# An antibody interface on the resolvase RusA

A lysine projects from a loop of the crossover junction endodeoxyribonuclease RusA, presenting a positive charge between a leucine and an isoleucine. It lies within the site approached here by an antibody Fv. All structures and changes in binding described below are computed, and none has been measured.

Target sequence: METVRLELPIPPLVNHYWRHITIKGTPRTLISARGRDFRKNVMQIVGDEKKALKIDSRVKVNVVVCPPDRRKRDIDGYLKALLDSLTHAGVWLDDEQVDSIYITRGEVVKGGKAVVEILPMEV

Starting antibody: VH: EVQLVESGGGLMRPGGSLKLSCAASGFTFSNFGISWVRQTPEKRLEWVAYINFDGSKKYYADTEKGRFTISRDNAKNTLYLQLSSLKIEDTAMYYCVRRGSSGYSTYYWGQGTSVTVSS VL: DIKMTQSPSSMYASLGERVTFTCKASQDVEDDVSWFQQRPGKSPKTLIYRADYLQDGVPSRFSGSGSGQDYSLTISSLEYEDMGVYFCLQYLERIRTFGGGTKLELK

Predicted complex (target, then binder):
């Protein structure tokens, strides 16, 4: 089984990834400027490492999130930005392919980071 | 070993309909998206359709939109392509094709099933 | 849609000769190129993926190269069994497209 590994900047929390507005009385959700910046960074890293693999099988994902400081943060808050950005960068075709996610808080790292391992399901 | 076996091809008149099948074995079918690819008598390869692992998303080449329907039955490990309103230009060998589980792996091709449309 | 242009459509070569196939994309495809060989009467089989990775079981005389819009497949020393049609495929976007193929015939 070939594991795909990426080291990424720390994702924005979900409440900073989306922008919630109302158009003609209807609530809408759009990607924020911070969200767009994160997408661009992920796309650059995935492109530079030649990991826009368009995986089209079901996958398992392991994530270690290393925060930039000791402030309290819910670790599941990183997942939406992370998965959306990996989909946008072409690592897989759609995030519905993700069968399981294992996420762990890592050590504090200057600037923060996220280490992602993608395990394509086989046979 | 990954195996893909197509069937259901034949000789048809323009305007007819035909349903192709692809029997999959040697892997967990419900874990993978699968494509139909065809090869014309001129030997040109054309991507026709793709269906994701659970069938919730389907994509078609622009030239085939509206005439072909891709589907799958994960309980039977079978992929289908419904061809409708057949044209002479649909004459081809039809293959089902699976990609490897990572982007660094191969493609798996069936042997193909022949469709001939003539008056 | 991304167009893949293969040229020439056919070529003749002698046993032992170095043979190079080319494929040009209408835009940068970021190394998302595979090469296939189709022997007479057989289905296509993968030779190269991700522009330059050799598929397991494919003889080392085959190699891939290229980047951006320009990609090549090389047979370092042609053997009789290499007769057939060679195709490139881009898969950068959801819509995948094949080149038109190059038929290789022995002199």
């Amino acid at each position: 089984m070939e594991t795909v590994r990426l080291e990424l900047p720390i994702p924005p929390l979900v409440n900073h990834y989306w922008r919630h507005i109302t158009i003609k009385g209807t609530p809408r959700t759009l990607i924020s400027a911070r969200g767009r910046d994160f997408r661009k960074n992920v796309m650059q890293i995935v492109g530079d490492e030649k990991k826009a693999l368009k995986i089209d099988s079901r996958v398992k994902v392991n994530v270690v999130v290393c925060p930039p400081d000791r402030r309290k943060r819910d670790i599941d808050g990183y997942l939406k930005a992370l998965l959306d950005s990996l989909t946008h960068a072409g690592v897989w075709l759609d995030d519905e392919q993700v069968d399981s996610i294992y996420i762990t808080r890592g050590e504090v790292v200057k600037g923060g980071k996220a280490v992602v391992e993608i395990l394509p399901m086989e046979v | 070993e990954v195996q893909l076996v197509e069937s259901g091809g034949g000789l048809m008149r323009p305007g007819g309909s035909l349903k192709l099948s692809c029997a999959a074995s040697g892997f967990t079918f419900s874990n993978f998206g699968i494509s139909w690819v065809r090869q014309t008598p001129e030997k040109r390869l054309e991507w026709v359709a793709y269906i994701n692992f659970d069938g919730s998303k389907k994509y078609y080449a622009d030239t085939e939109k509206g005439r072909f329907t891709i589907s799958r039955d994960n309980a039977k490990n079978t992929l289908y392509l419904q061809l409708s309103s057949l044209k002479i230009e649909d004459t081809a060998m039809y293959y089902c094709v699976r990609r490897g589980s990572s982007g660094y792996s191969t493609y798996y091709w069936g042997q193909g099933t022949s469709v001939t449309v003539s008056s | 849609d991304i167009k893949m242009t293969q040229s020439p459509s056919s070529m003749y070569a002698s046993l032992g000769e170095r043979v190079t196939f080319t494929c040009k994309a209408s835009q940068d495809v970021e190394d998302d190129v595979s090469w296939f060989q189709q022997r007479p009467g057989k289905s296509p089989k993968t030779l190269i993926y991700r522009a330059d990775y050799l598929q397991d079981g494919v003889p080392s005389r085959f190699s891939g190269s290229g980047s951006g819009q320009d990609y090549s497949l090389t047979i370092s020393s042609l053997e009789y069994e290499d007769m057939g049609v060679y195709f490139c495929l881009q898969y950068l976007e959801r819509i995948r497209t094949f080149g038109g193929g190059t038929k290789l015939e022995l002199k």

Numbering is sequential along each chain. Antibody residues are marked heavy or light, and unmarked residues belong to the target. Initially, that lysine, Lys54, forms a salt bridge with light Asp32, while the heavy chain reaches Leu53, Arg58, Asp94 and Glu96. Each variant is compared with its parent, the best design up to that point.

## The heavy-chain loops

Heavy tyrosine 50 to histidine, heavy lysine 57 to isoleucine and heavy tyrosine 104 to glycine, placed together in the parent, shift predicted binding very unfavorably. In the parent, heavy Tyr50 rests against Leu93, heavy Lys57 pairs with Asp94, and heavy Tyr104 lies against Glu2 and Leu53. The variant cannot be positioned reliably, so its contacts are unknown, and no single substitution can be blamed.

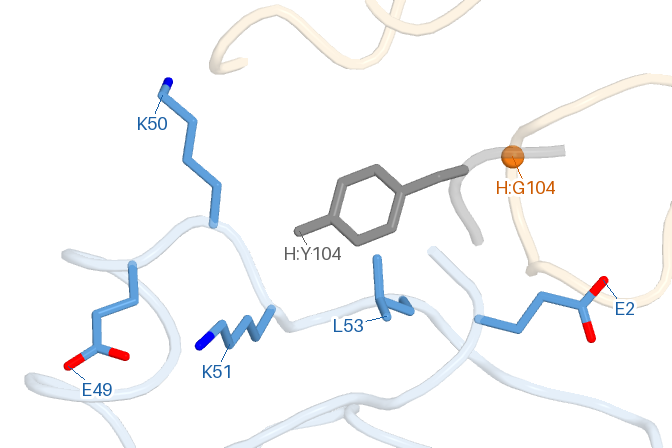
Heavy tyrosine 104 to glycine, with the old side chain gray, the new residue orange and target residues, including Glu2 and Leu53, blue. These views use one predicted model apiece and draw its polar contacts as dashes; only those that persist from model to model count as bonds in the text.

If the antibody takes on heavy threonine 28 to isoleucine, heavy phenylalanine 32 to tyrosine and heavy tyrosine 104 to arginine, its engagement will likely be preserved. In CDR-H1, heavy Ile28 trades a hydrogen bond to the Val123 backbone for packing, and heavy Tyr32 still meets Ser57. Heavy Arg104 only grazes Glu2, a loss perhaps offset by new contacts between heavy Tyr50 and Asp56. The parent is retained.

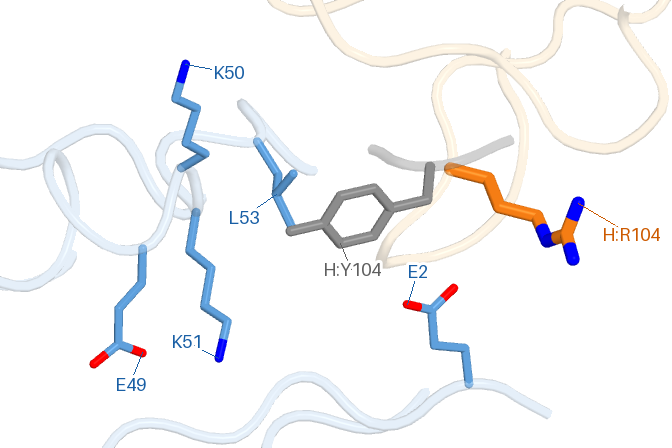
Heavy tyrosine 104 to arginine, near target Glu2 and Leu53.

## Both chains at the Lys54 loop

The predicted affinity of the variant with light glutamate 30 to arginine and light tyrosine 91 to phenylalanine comes out far ahead of the parent's. Light Arg30 brushes Met43, where the glutamate had no stable contact. In CDR-L3, light Tyr91 scarcely reached Lys54, but light Phe91 packs against Lys54 and Leu93 and hydrogen-bonds to the lysine through its backbone. Losing the hydroxyl may let the ring settle against these aliphatic chains. Heavy Tyr59 and light Arg94 also gain contacts with Asp94. Both substitutions are carried forward.

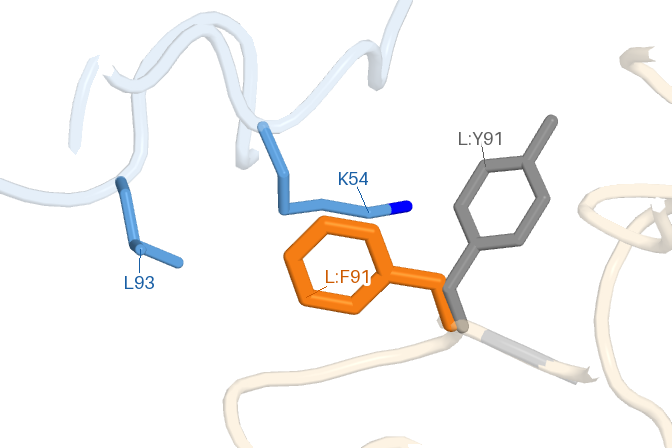
Light tyrosine 91 to phenylalanine, with target Lys54 and Leu93.

Consider heavy phenylalanine 32 to asparagine, heavy arginine 99 to tyrosine and heavy serine 101 to glycine. Relative to the parent, predicted affinity is raised. In CDR-H3, heavy Tyr99 keeps the arginine's hydrogen bond to the Leu53 backbone, leaves Asp56, and packs against Lys54 instead of bonding to its backbone. Heavy Asn32 gives up packing against Ser57 and Val123, as does heavy Gly101 against Met1 and Pro120. Heavy Tyr104 meanwhile moves from Glu2 to Met1 and Ile55, so the benefit may reflect a collective rearrangement. All three substitutions enter the parent.

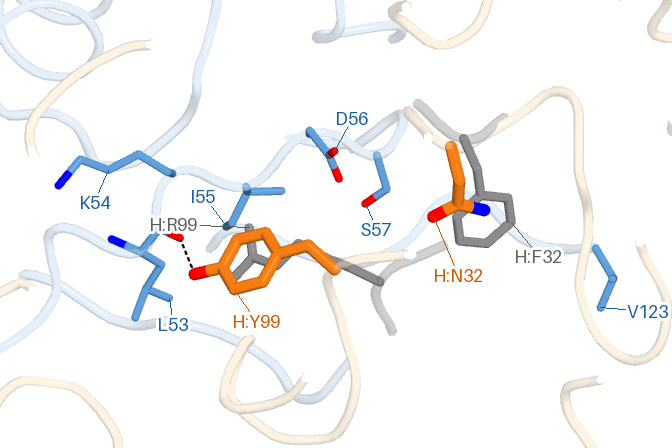
Heavy arginine 99 to tyrosine and heavy phenylalanine 32 to asparagine, with target Leu53 through Ser57 and Val123.

Light leucine 92 to tyrosine, placed in this parent, shifts computed binding sharply for the worse. The backbone hydrogen bond from light Leu92 to Lys54 gives way to a glancing contact, and heavy Tyr104 loses the hydrogen bonds it makes to Asp56 and Ser57 in the parent. The larger ring may disturb the seating of the whole target loop.

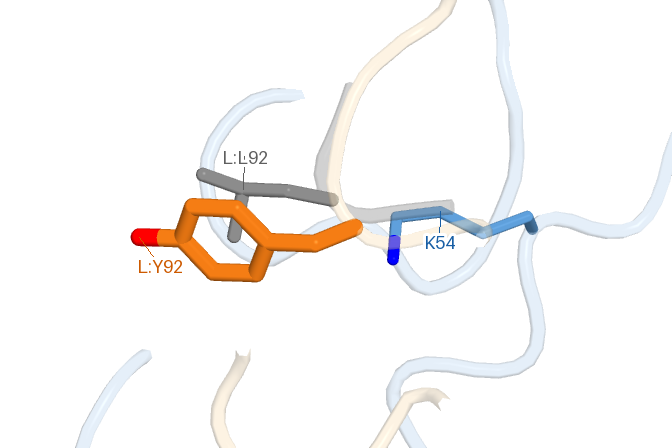
Light leucine 92 to tyrosine, beside target Lys54.

With heavy glycine 103 to serine, heavy tyrosine 104 to arginine and light aspartate 52 to serine, engagement will likely be impaired. Heavy position 103 remains marginal, and light position 52 has no stable contact either way. Heavy Arg104 lies against Glu2, abandoning the tyrosine's contacts with Met1, Ile55, Asp56 and Ser57. Arginine was tolerated in an earlier combination, perhaps because the tyrosine then did less.

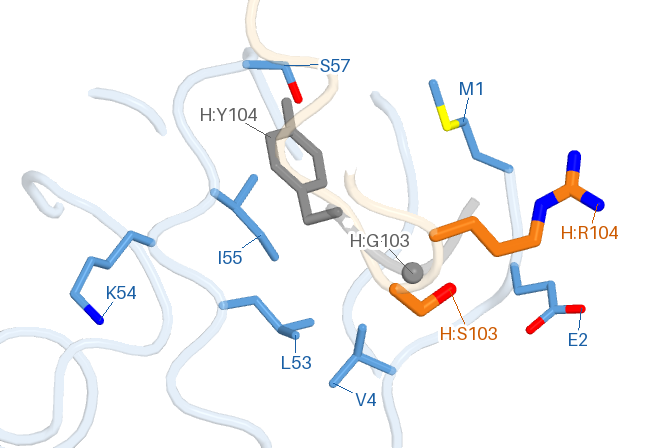
Heavy tyrosine 104 to arginine and heavy glycine 103 to serine, near target Met1, Glu2, Ile55 and Ser57.

The modelled affinity of the light aspartate 32 to asparagine variant comes out far behind the parent's. This CDR-L1 residue loses its salt bridge and merely skims Ala52 and Lys54, while heavy Tyr104 loses its bonds to Asp56 and Ser57. Because the amide is nearly the same size as the carboxylate, charge is probably what matters.

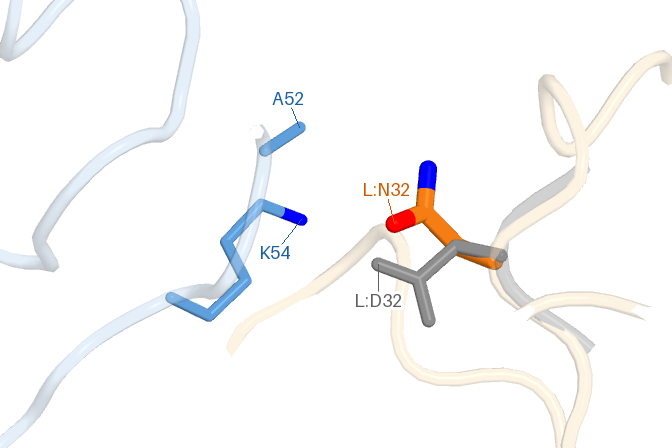
Light aspartate 32 to asparagine, with target Ala52 and Lys54.

Consider the reversion of light phenylalanine 91 to tyrosine. Predicted affinity is greatly lowered. The residue keeps its own contacts with Lys54, but light Leu92 loses its backbone bond to that lysine, and heavy Tyr104 its bonds to Asp56 and Ser57. This variant isolates the hydroxyl, which appears to act by unsettling other contacts.

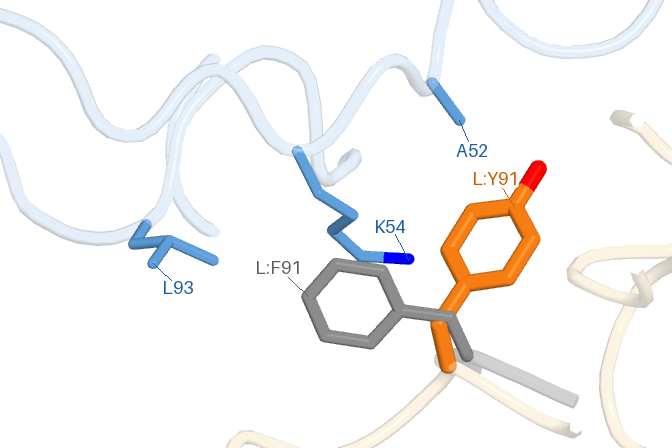
Light phenylalanine 91 to tyrosine, with target Ala52, Lys54 and Leu93.

Heavy tyrosine 104 to isoleucine, introduced alone, shifts predicted binding unfavorably. The isoleucine finds no lasting contact, whereas the tyrosine packs against Met1 and Ile55 and bonds to Asp56 and Ser57. Hydrophobic character alone seems a poor replacement for a long aromatic side chain with a polar tip.

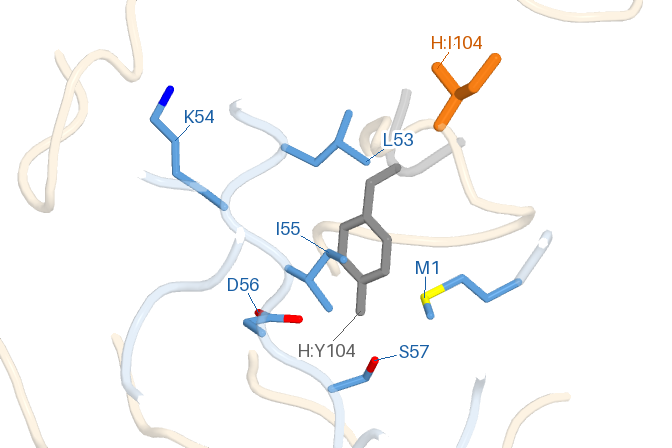
Heavy tyrosine 104 to isoleucine, with target Met1 and Leu53 through Ser57.

If the antibody takes on both light phenylalanine 91 to tyrosine and light leucine 92 to tyrosine, its engagement will likely be weakened. Both positions lose their backbone bonds to Lys54, and heavy Tyr104 comes away from Met1. The penalty is milder than for either substitution alone, which the local contacts do not explain.

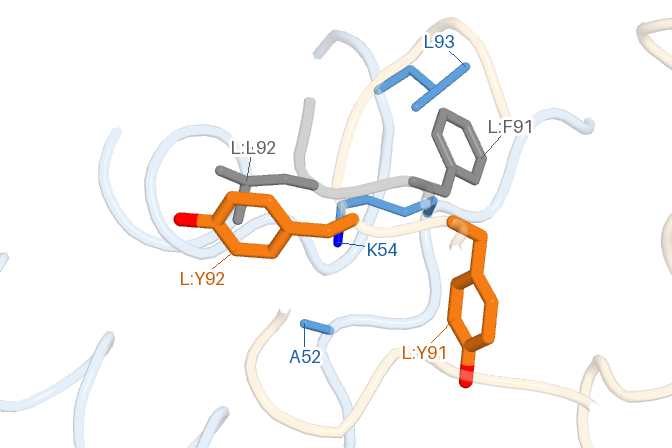
Light phenylalanine 91 to tyrosine and light leucine 92 to tyrosine, with target Ala52, Lys54 and Leu93.

## CDR-H2 and the light-chain contacts with Lys54

The variant combining heavy serine 56 to phenylalanine with light leucine 92 to tyrosine comes out far behind the parent in computed affinity. Heavy Phe56 forfeits the serine's hydrogen bond to Glu96. Light Tyr92 keeps its backbone bond to Lys54 this time, yet heavy Tyr104 again loses its bonds to Asp56 and Ser57. Preserving the local bond is apparently insufficient.

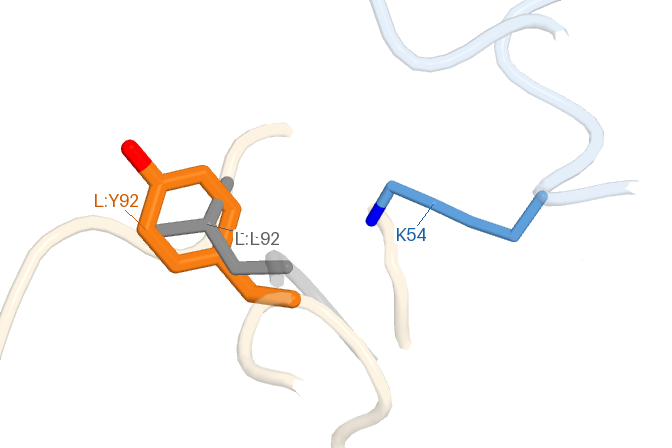
Light leucine 92 to tyrosine, with target Lys54.

Consider heavy phenylalanine 53 to aspartate. Relative to the parent, expected affinity is steeply lowered. The ring lay across Arg58, Glu96 and Gln97, whereas the aspartate meets only Arg58, forming a salt bridge. Heavy Asn31 loses a hydrogen bond to that arginine, and contacts with Asp56 thin out. Broad packing seems more valuable here than an ion pair, which must compete with water.

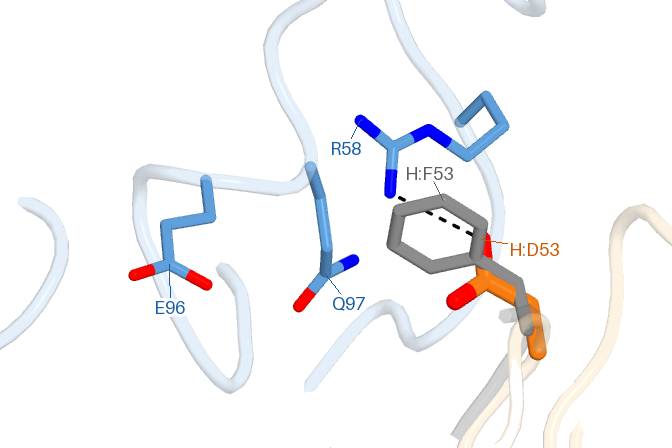
Heavy phenylalanine 53 to aspartate, with target Arg58, Glu96 and Gln97.

Light aspartate 32 to asparagine and light phenylalanine 91 to tyrosine, placed together in the parent, shift modelled binding very unfavorably, as each does alone. Their salt bridge, backbone bond and packing with Lys54 all fade to slight contacts. A regained bond from light Arg50 to the Lys50 backbone does not compensate.

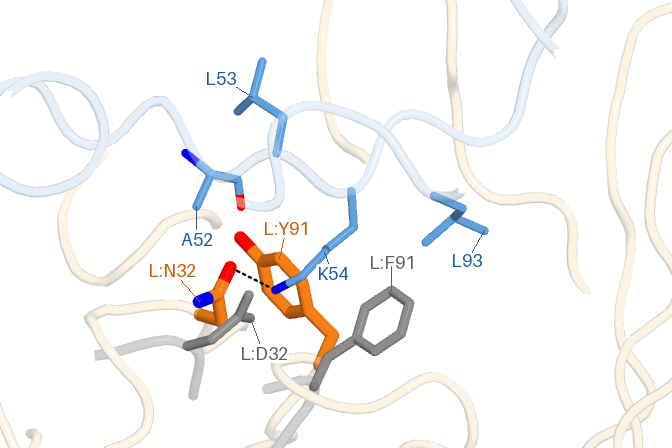
Light phenylalanine 91 to tyrosine and light aspartate 32 to asparagine, with target Ala52 through Lys54 and Leu93.

Given heavy aspartate 54 to serine, heavy serine 56 to phenylalanine and light leucine 92 to tyrosine, engagement will likely be severely impaired. Heavy Ser54 replaces a like-charge approach to Glu96 with a hydrogen bond, ordinarily a favorable exchange. However, heavy Phe56 and light Tyr92 lose the bonds to Glu96 and Lys54, respectively. The light-chain substitution, costly by itself, could mask any benefit from the serine.

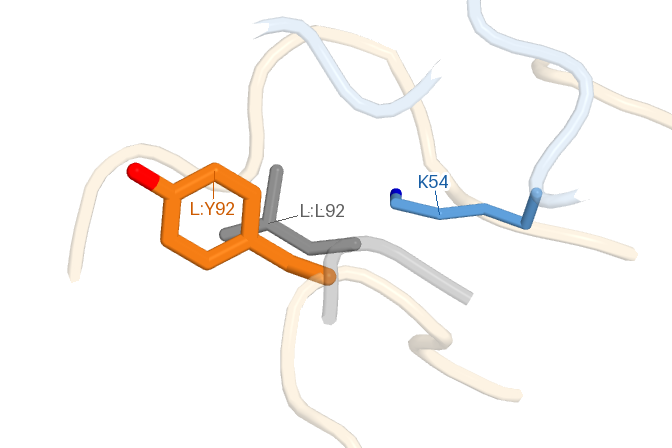
Light leucine 92 to tyrosine, shown against target Lys54.

The predicted affinity of the variant with only heavy serine 56 to phenylalanine comes out about even with the parent's. The hydrogen bond to Glu96 disappears without replacement and so appears dispensable. This points to light Tyr92 as the main liability in the combinations containing both. The parent stays unchanged.

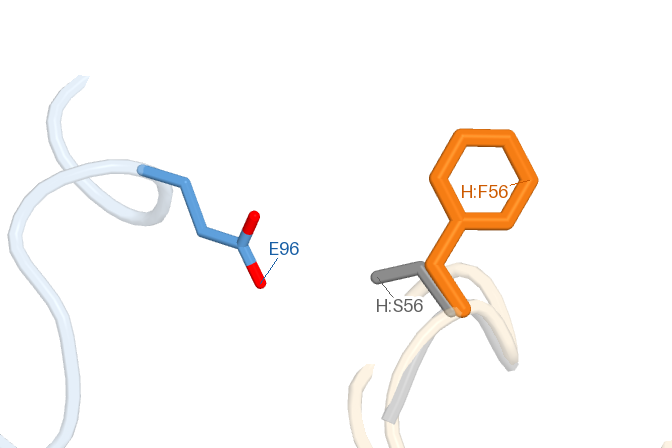
Heavy serine 56 to phenylalanine, with target Glu96.

## CDR-L2 beside Lys50

Consider light tyrosine 53 to glycine. Relative to the parent, predicted affinity is raised, and the substitution is kept. The ring's packing against Lys50 is lost, as is the salt bridge from light Asp31 to that lysine, while heavy Ser102 gains a backbone-to-backbone hydrogen bond with Glu2. The local losses do not explain the improvement, although removing the ring may let the antibody settle differently.

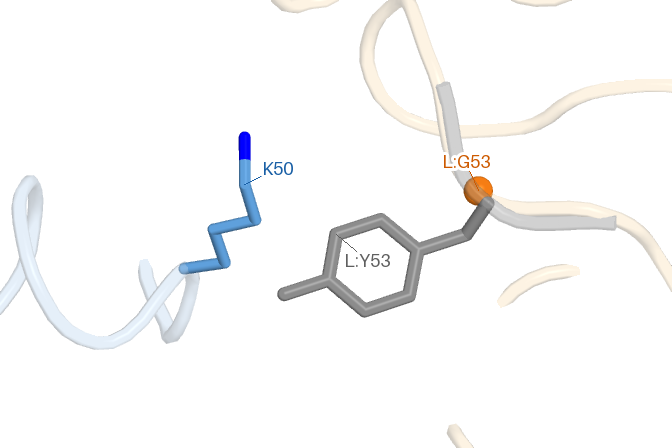
Light tyrosine 53 to glycine, with target Lys50.

## The assembled interface

The best design overall carries heavy Asn32, heavy Tyr99 and heavy Gly101, with light Arg30, light Gly53 and light Phe91. It is predicted to bind far better than the starting antibody, and its interface is modelled with confidence.

Final antibody: VH: EVQLVESGGGLMRPGGSLKLSCAASGFTFSNNGISWVRQTPEKRLEWVAYINFDGSKKYYADTEKGRFTISRDNAKNTLYLQLSSLKIEDTAMYYCVRYGGSGYSTYYWGQGTSVTVSS VL: DIKMTQSPSSMYASLGERVTFTCKASQDVRDDVSWFQQRPGKSPKTLIYRADGLQDGVPSRFSGSGSGQDYSLTISSLEYEDMGVYFCLQFLERIRTFGGGTKLELK

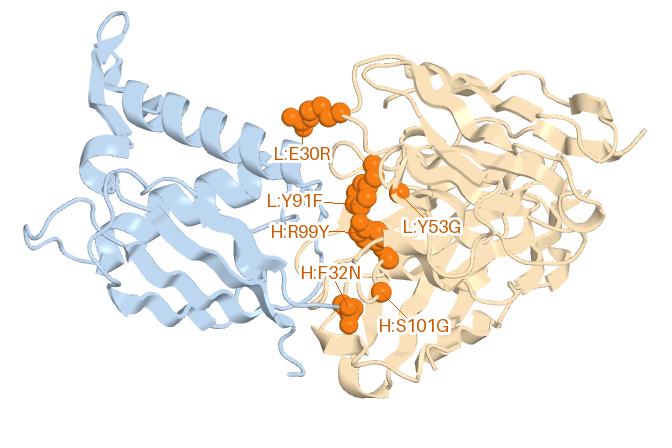
The final complex, with the target pale blue, the antibody pale orange and side chains that differ from the start as orange spheres.

The predictions favor a binder that surrounds target Lys54, with a carboxylate at light 32, phenylalanine at light 91 and leucine at light 92. Heavy Tyr99 also packs against this lysine, although its contribution is never isolated. They further favor tyrosine at heavy 104, joining packing against Met1 and Ile55 to hydrogen bonds with Asp56 and Ser57, and an aromatic ring at heavy 53 across Arg58 and Gln97. Heavy 56 accepts serine or phenylalanine, and light 53 does better with glycine than tyrosine. The changes they disfavor are neutralizing light 32, placing tyrosine at light 91 or 92, replacing heavy Tyr104 once it engages the Lys54 loop, and trading the ring of heavy Phe53 for a salt bridge.